Student: The target is UPF0122 protein GX834_04245 from a Clostridiaceae bacterium, with this sequence: MNEMIDPESKHLHICTLLDFYGSLLNDKQREMMTLFYYEDLSLFEISQIKNVSRQAVNSGVHRAVLKLEEFDRELNLVEIFSRNEVLKARLEGAIARSSWPEVEQVLSDWQEVEEPGKGIER

The starting design is a 64-residue minibinder: MTRKERARQILDEADVEYKRINARIIAVLASDDPDKEEKLRELYEERNELFRYQREVLRELAAA

Predicted starting complex, target first:
């Protein structure tokens, strides 16, 4: 279940999605999202830069967020990366300590990735 | 090469290959390749094969 309960967590989550899937957005969407999420420009500031209404910027950002979320539902790369980084760190520690039973425990927790859904196109 | 050193090598090599495969998945999705769906399926399977290989080799090493 998604644990997006505050604005700071939501912002970080969308930045993470943009890190993984930003190249799947068209150039206009990607630039707008970069300005809003990476550079923290306001909708007003972006509207001035792009010479469009604030409502158009807001709609474009929202639509791009929905696309990013759809990509992740289909590819699951955020979860795969997060899980792998945690397990990799545990495995590195166990290896450094030469704790082979701990290595086996970490490996039992490291699950195979299921094939995601289909049909994501650009 | 010690067991510890070999285990470290396996982990590091697998990490590189995971990152390469995931980058290829994104690149294929970003392309206009008409064979996109088939290429993605092959990449997903390649990632699963890497996982199984890594797990098997490390498990055998840990049991030695």
């Amino acid at each position: 279940m998604n644990e997006m309960i505050d604005p700071e967590s939501k912002h970080l989550h969308i930045c993470t999605l943009l890190d993984f899937y930003g190249s799947l957005l068209n150039d206009k969407q990607r630039e707008m999202m970069t300005l809003f999420y990476y550079e923290d420009l306001s909708l007003f500031e972006i509207s001035q830069i792009k010479n469009v209404s604030r409502q158009a910027v807001n709609s474009g950002v929202h639509r791009a967020v929905l696309k990013l979320e759809e990509f992740d539902r289909e590819l699951n790369l955020v979860e795969i990366f997060s899980r792998n980084e945690v397990l990799k760190a545990r495995l590195e520690g166990a290896i450094a300590r030469s704790s082979w039973p701990e290595v086996e425990q970490v490996l039992s927790d490291w699950q195979e990735v299921e094939e995601p859904g289909k049909g994501i196109e650009r | 090469m010690t067991r510890k050193e070999r285990a470290r090598q396996i982990l590091d090599e697998a990490d590189v290959e995971y990152k390469r495969i995931n980058a290829r998945i994104i690149a294929v999705l970003a392309s206009d390749d008409p064979d996109k769906e088939e290429k993605l399926r092959e990449l997903y399977e390649e990632r699963n094969e890497l996982f199984r290989y890594q797990r098997e080799v490390l498990r055998e090493l840990a049991a030695a």

Where do they meet?

Tutor: The binder lays two helices against a mostly helical surface. Its first helix runs from target W100 and I95, past E92 and K88, to L75 and L24. Its second covers target L107 and W110. All structures and binding effects here are computed, not measured.

Student: The first round makes the binder substitution R8K. What happens?

Tutor: It ranks higher and becomes the working design. On the first helix, R8 only grazes target E92 and I95, and K8 grazes just I95. The positive charge stays and no new contact appears, so the contacts leave the gain unexplained.

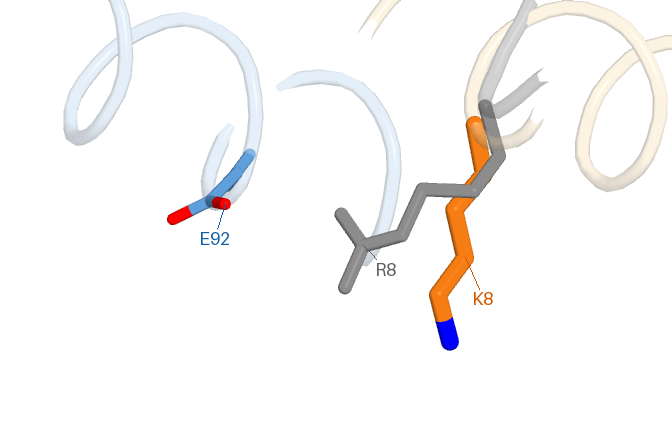
R8K beside target E92, with the old side chain gray, the new one orange and target residues blue. Each close-up shows one of several predicted models, with close polar atoms joined by dashes; the text goes by what most predictions agree on, which may be fewer bonds.

Student: What about A30D, at the far end of that helix?

Tutor: Predicted affinity decreases sharply, so A30 stays. Alanine lightly touches target S23 and L24, while the variant cannot be placed reliably. A larger, charged group may be hard to fit beside that leucine.

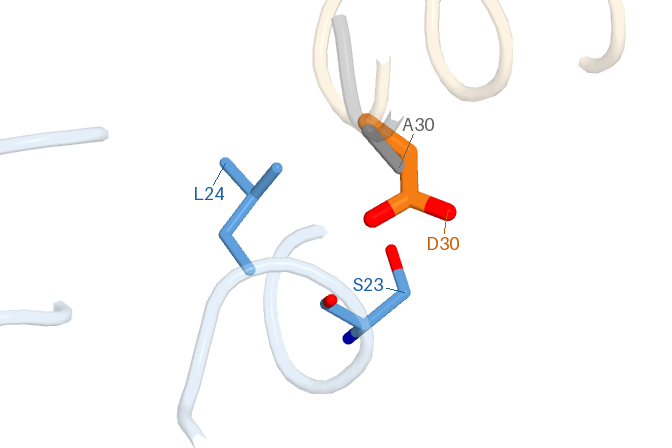
A30D near target S23 and L24.

Student: And Y18R, midway along the helix?

Tutor: The ranking is about the same, and tyrosine is retained. Y18 packs against target I80 and N84 and hydrogen-bonds to N84. Arginine keeps only the N84 packing, and binder L29 loses target L24. Those losses make little apparent difference.

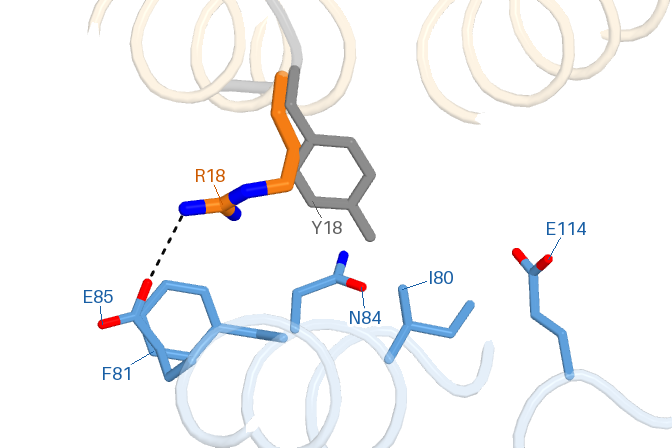
Y18R among target I80, F81 and N84.

Student: How does R3W fare?

Tutor: It ranks far lower and is dropped. Near the binder's N-terminus, R3 lies against target W100. With tryptophan there, the binding arrangement is uncertain. Perhaps a rigid ring cannot settle where a flexible chain does.

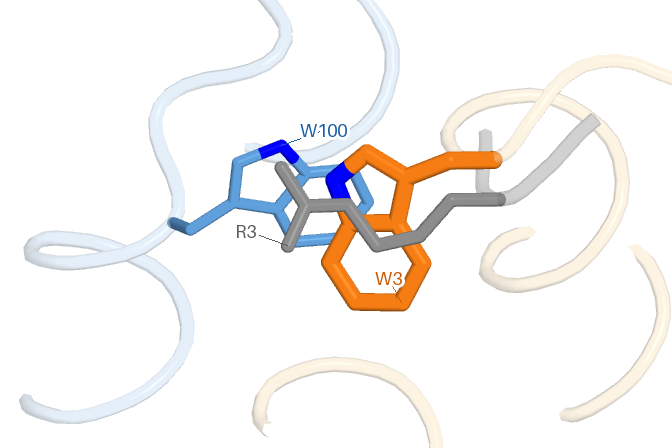
R3W by target W100, with the variant laid onto the earlier design's pose.

Student: What does A30G do?

Tutor: It is predicted to stabilize the complex greatly, and joins the working design. Glycine just brushes target L24 and no longer touches S23. Binder I26 loses target Y21, but binder I25 gains target L75 and binder R55 gains target W110. Together with A30D, this suggests a tight spot where removing the side chain lets the binder reseat.

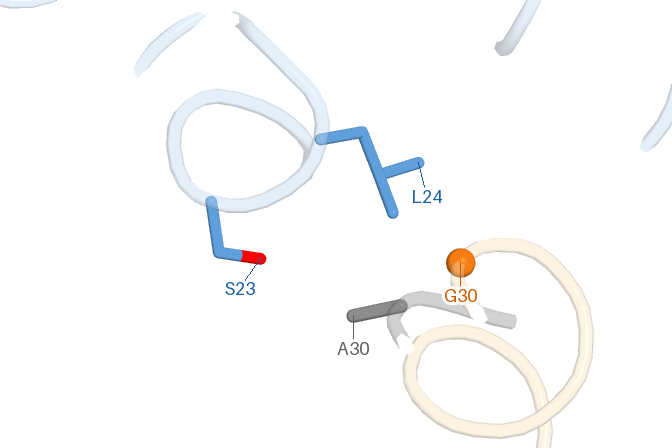
A30G next to target S23 and L24.

Student: Next comes I26L/A62R, a substitution on each helix.

Tutor: The pair ranks much lower, and neither is kept. Binder I26 rests on target L24 and L77, and binder A62 on target W100 and V103. The variant has no dependable placement. Either leucine's different shape or arginine's bulk and charge could disturb these hydrophobic patches.

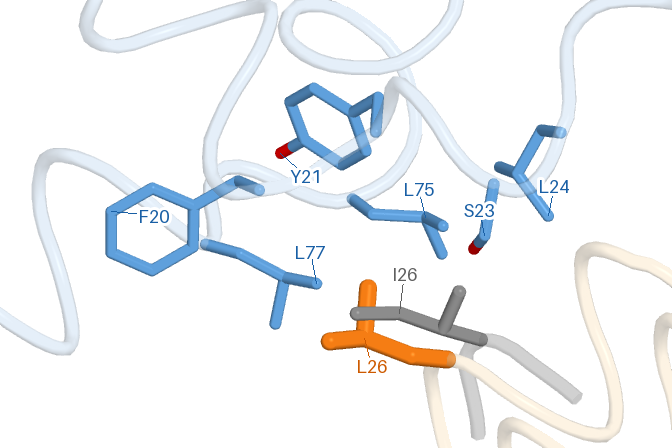
I26L among target Y21, L24 and L77.

Student: What follows from R3V/K4N?

Tutor: A large decrease in predicted affinity, so both are discarded. Valine still meets target W100. Binder K4 packs against target I95 and A96 and hydrogen-bonds to the A96 backbone, whereas the shorter asparagine packs and bonds only with I95. Binder A7 also loses target W100, and binder L11 loses target E92. This end may shift, though neither substitution can be blamed alone.

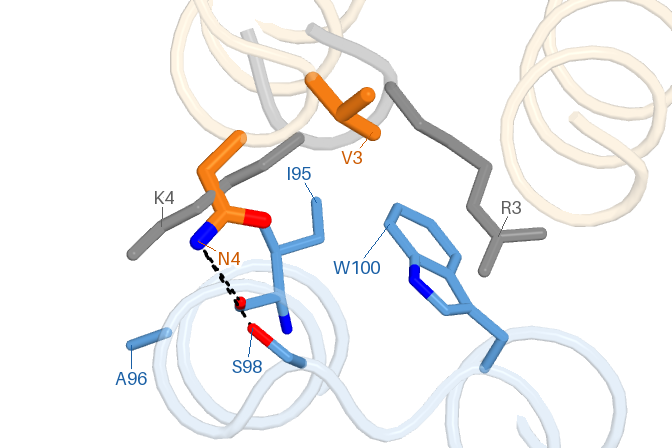
R3V/K4N near target I95, A96 and W100.

Student: And L58M, on the second helix?

Tutor: It is predicted to destabilize the complex strongly, so leucine remains. Both side chains contact target L107, but binder R55 comes away from target W110. Branched leucine may fit better than flexible methionine, although the contacts hardly explain so large an effect.

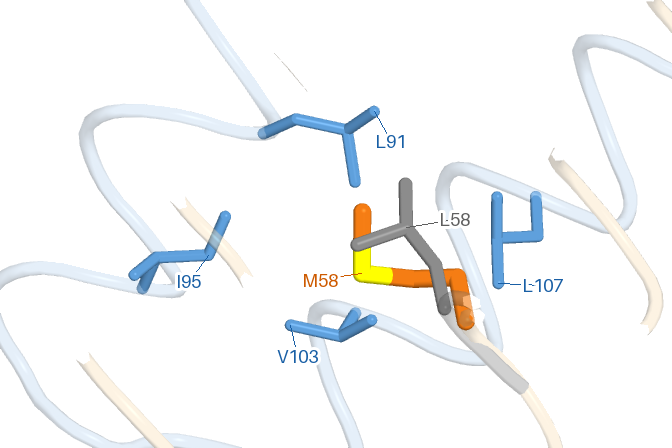
L58M facing target L91, I95, V103 and L107.

Student: How about R55M, a turn earlier?

Tutor: That ranks lower and is set aside. Arginine lies along target L107, W110 and Q111, and methionine misses Q111. Binder F51 gains target Q111 and E114, while binder L11 loses target K88 and E92. A long chain with a charged tip may suit this hydrophobic patch with its polar rim.

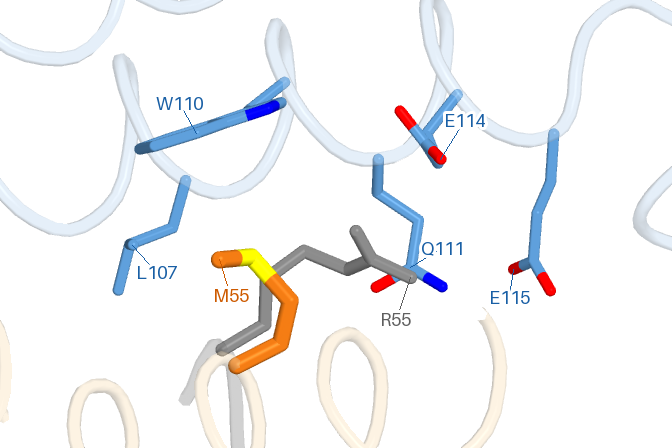
R55M beside target L107, W110 and Q111.

Student: What happens with I25A?

Tutor: Predicted affinity increases, and the working design takes it on. Alanine still touches target L75, as isoleucine does. Binder L40 now reaches L75 too, binder L29 gains target E74, and binder I26 regains target Y21, though binder Y18 loses target I80. Isoleucine, which branches close to the backbone, may hinder the surrounding packing.

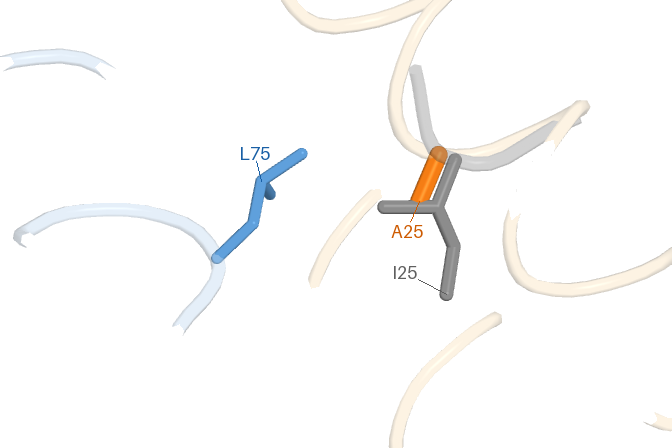
I25A against target L75.

Student: And the pair R3E/F51W?

Tutor: It ranks lower, so neither goes forward. Glutamate keeps position 3 against target W100. On the second helix, tryptophan retains phenylalanine's contact with target W110 and adds Q111, and binder R59 forms a salt bridge to target E104. However, binder R47 loses target I80, and binder A62 loses target V103 and E104. The charge reversal and the larger ring cannot be judged separately.

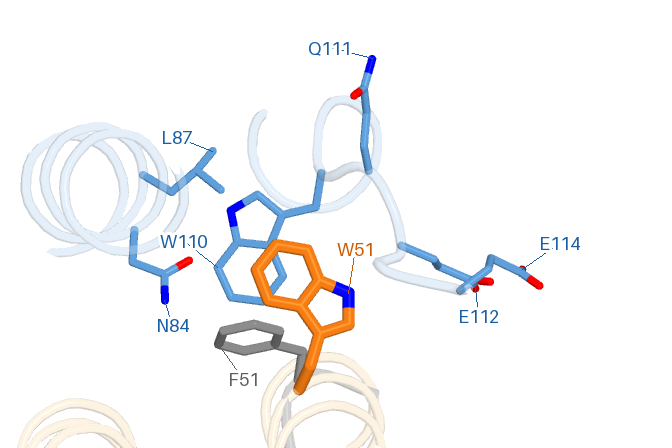
F51W near target W110 and Q111.

Student: What is the result of R59L?

Tutor: It is predicted to destabilize the complex, and arginine stays. Near the binder's C-terminus, R59 hydrogen-bonds to target Q111. Leucine trades that for packing against target E104 and L107, while binder L11 loses target E92. This edge seems to prefer a side chain capable of polar bonds.

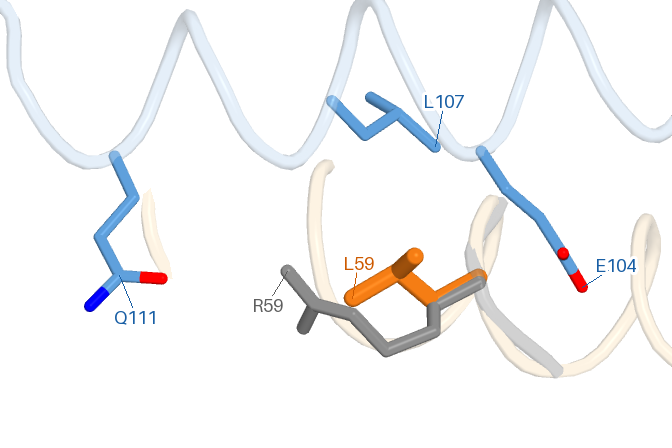
R59L among target E104, L107 and Q111.

Student: How does K8Q/Y18F do?

Tutor: It ranks higher, and both enter the working design. Where lysine only skims target E92 and I95, glutamine hydrogen-bonds to E92. Tyrosine at this stage packs against target N84 alone, while phenylalanine also reaches I80 and F81. Shedding the hydroxyl may suit those hydrophobic neighbors, but either substitution could supply the gain.

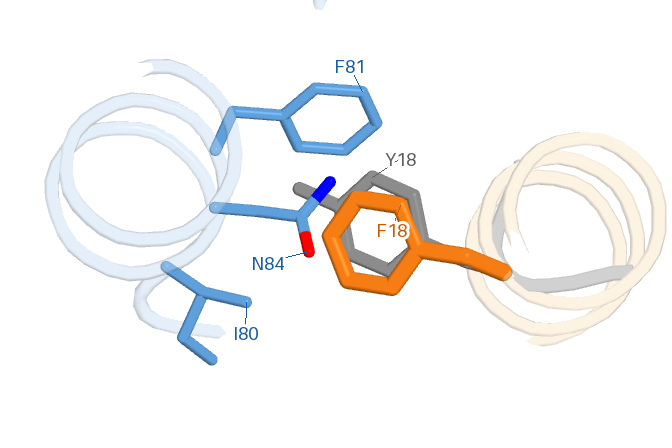
Y18F against target I80, F81 and N84.

Student: What about A25L?

Tutor: Predicted affinity is essentially unchanged, so alanine remains. Leucine also contacts target L75, while binder L40 loses that contact. Since a larger residue is tolerated, the earlier gain from I25A may reflect shape more than size.

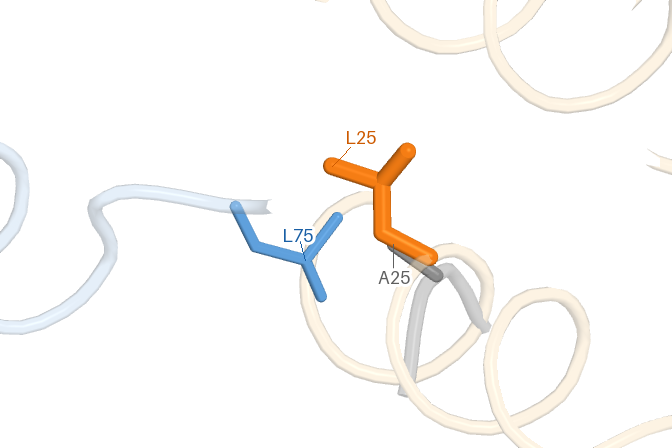
A25L beside target L75.

Student: And R47W, on the second helix?

Tutor: It ranks far lower and is not adopted. Arginine packs against target I80, but the tryptophan variant yields no trustworthy arrangement. The broad ring may crowd a space that a slender chain can thread.

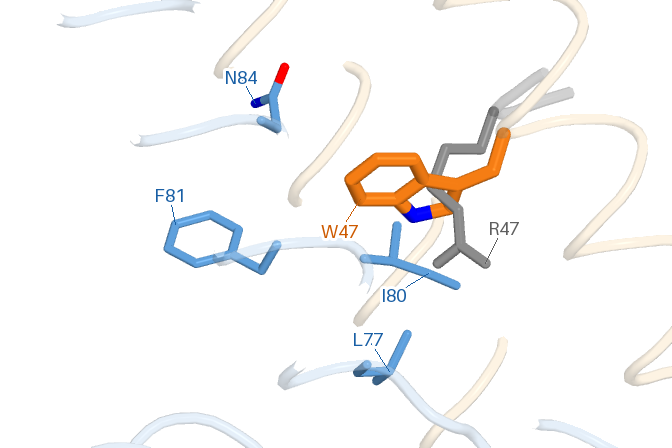
R47W near target L77, I80, F81 and N84.

Student: What does Q8R do?

Tutor: The ranking barely moves, and glutamine stays. Arginine replaces the hydrogen bond to target E92 with packing and a salt bridge, and binder D12 no longer sits near that like-charged glutamate. The electrostatics look more favorable, yet bring no clear predicted benefit.

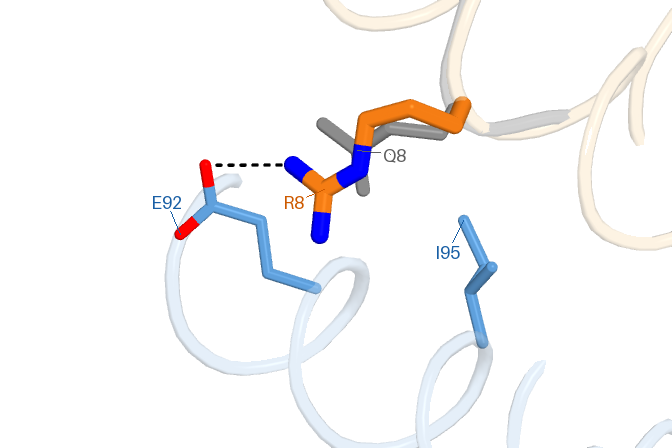
Q8R near target E92 and I95.

Student: Which design is best overall?

Tutor: The one carrying R8Q/Y18F/I25A/A30G, which ranks far higher than the start and has a confidently predicted interface: MTRKERAQQILDEADVEFKRINARAIAVLGSDDPDKEEKLRELYEERNELFRYQREVLRELAAA

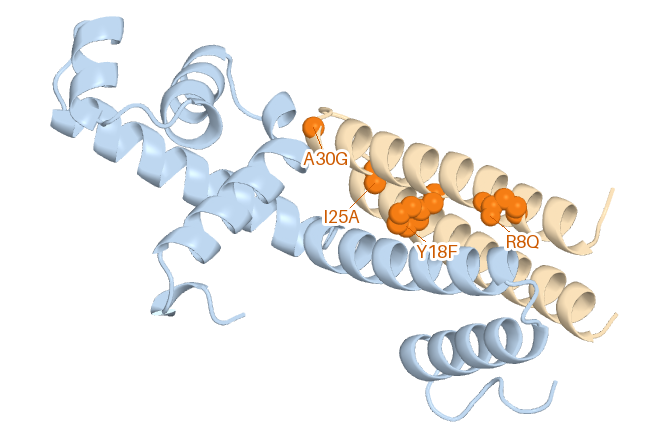
The final complex, with the target pale blue, the binder pale orange and side chains that differ from the start as orange spheres.

Student: So what does this target want from a binder?

Tutor: The predictions favor hydrophobic packing along both helices. Binder A7 and L11 cover target I95, W100 and L91, and binder F18 meets target I80 and F81. Binder I26 and L29 sit against target L24 and its neighbors, while binder F51 and L58 meet target W110 and L107. Glycine is strongly favored at binder position 30, and alanine or leucine serves at 25.

Around that packing, the predictions favor long polar side chains: glutamine or arginine at binder position 8 for target E92, and arginines at 55 and 59, which in the final model form salt bridges to target E115 and E104. Binder K4 bonds to the backbone of target A96, and binder D15 pairs with target K88, though neither is tested alone.

They disfavor aspartate at binder position 30, tryptophan at 3 or 47, methionine at 55 or 58, and leucine at 59. I26L/A62R, R3V/K4N and R3E/F51W are disfavored as pairs. At this site, the predictions reward close fit more than added hydrophobic bulk.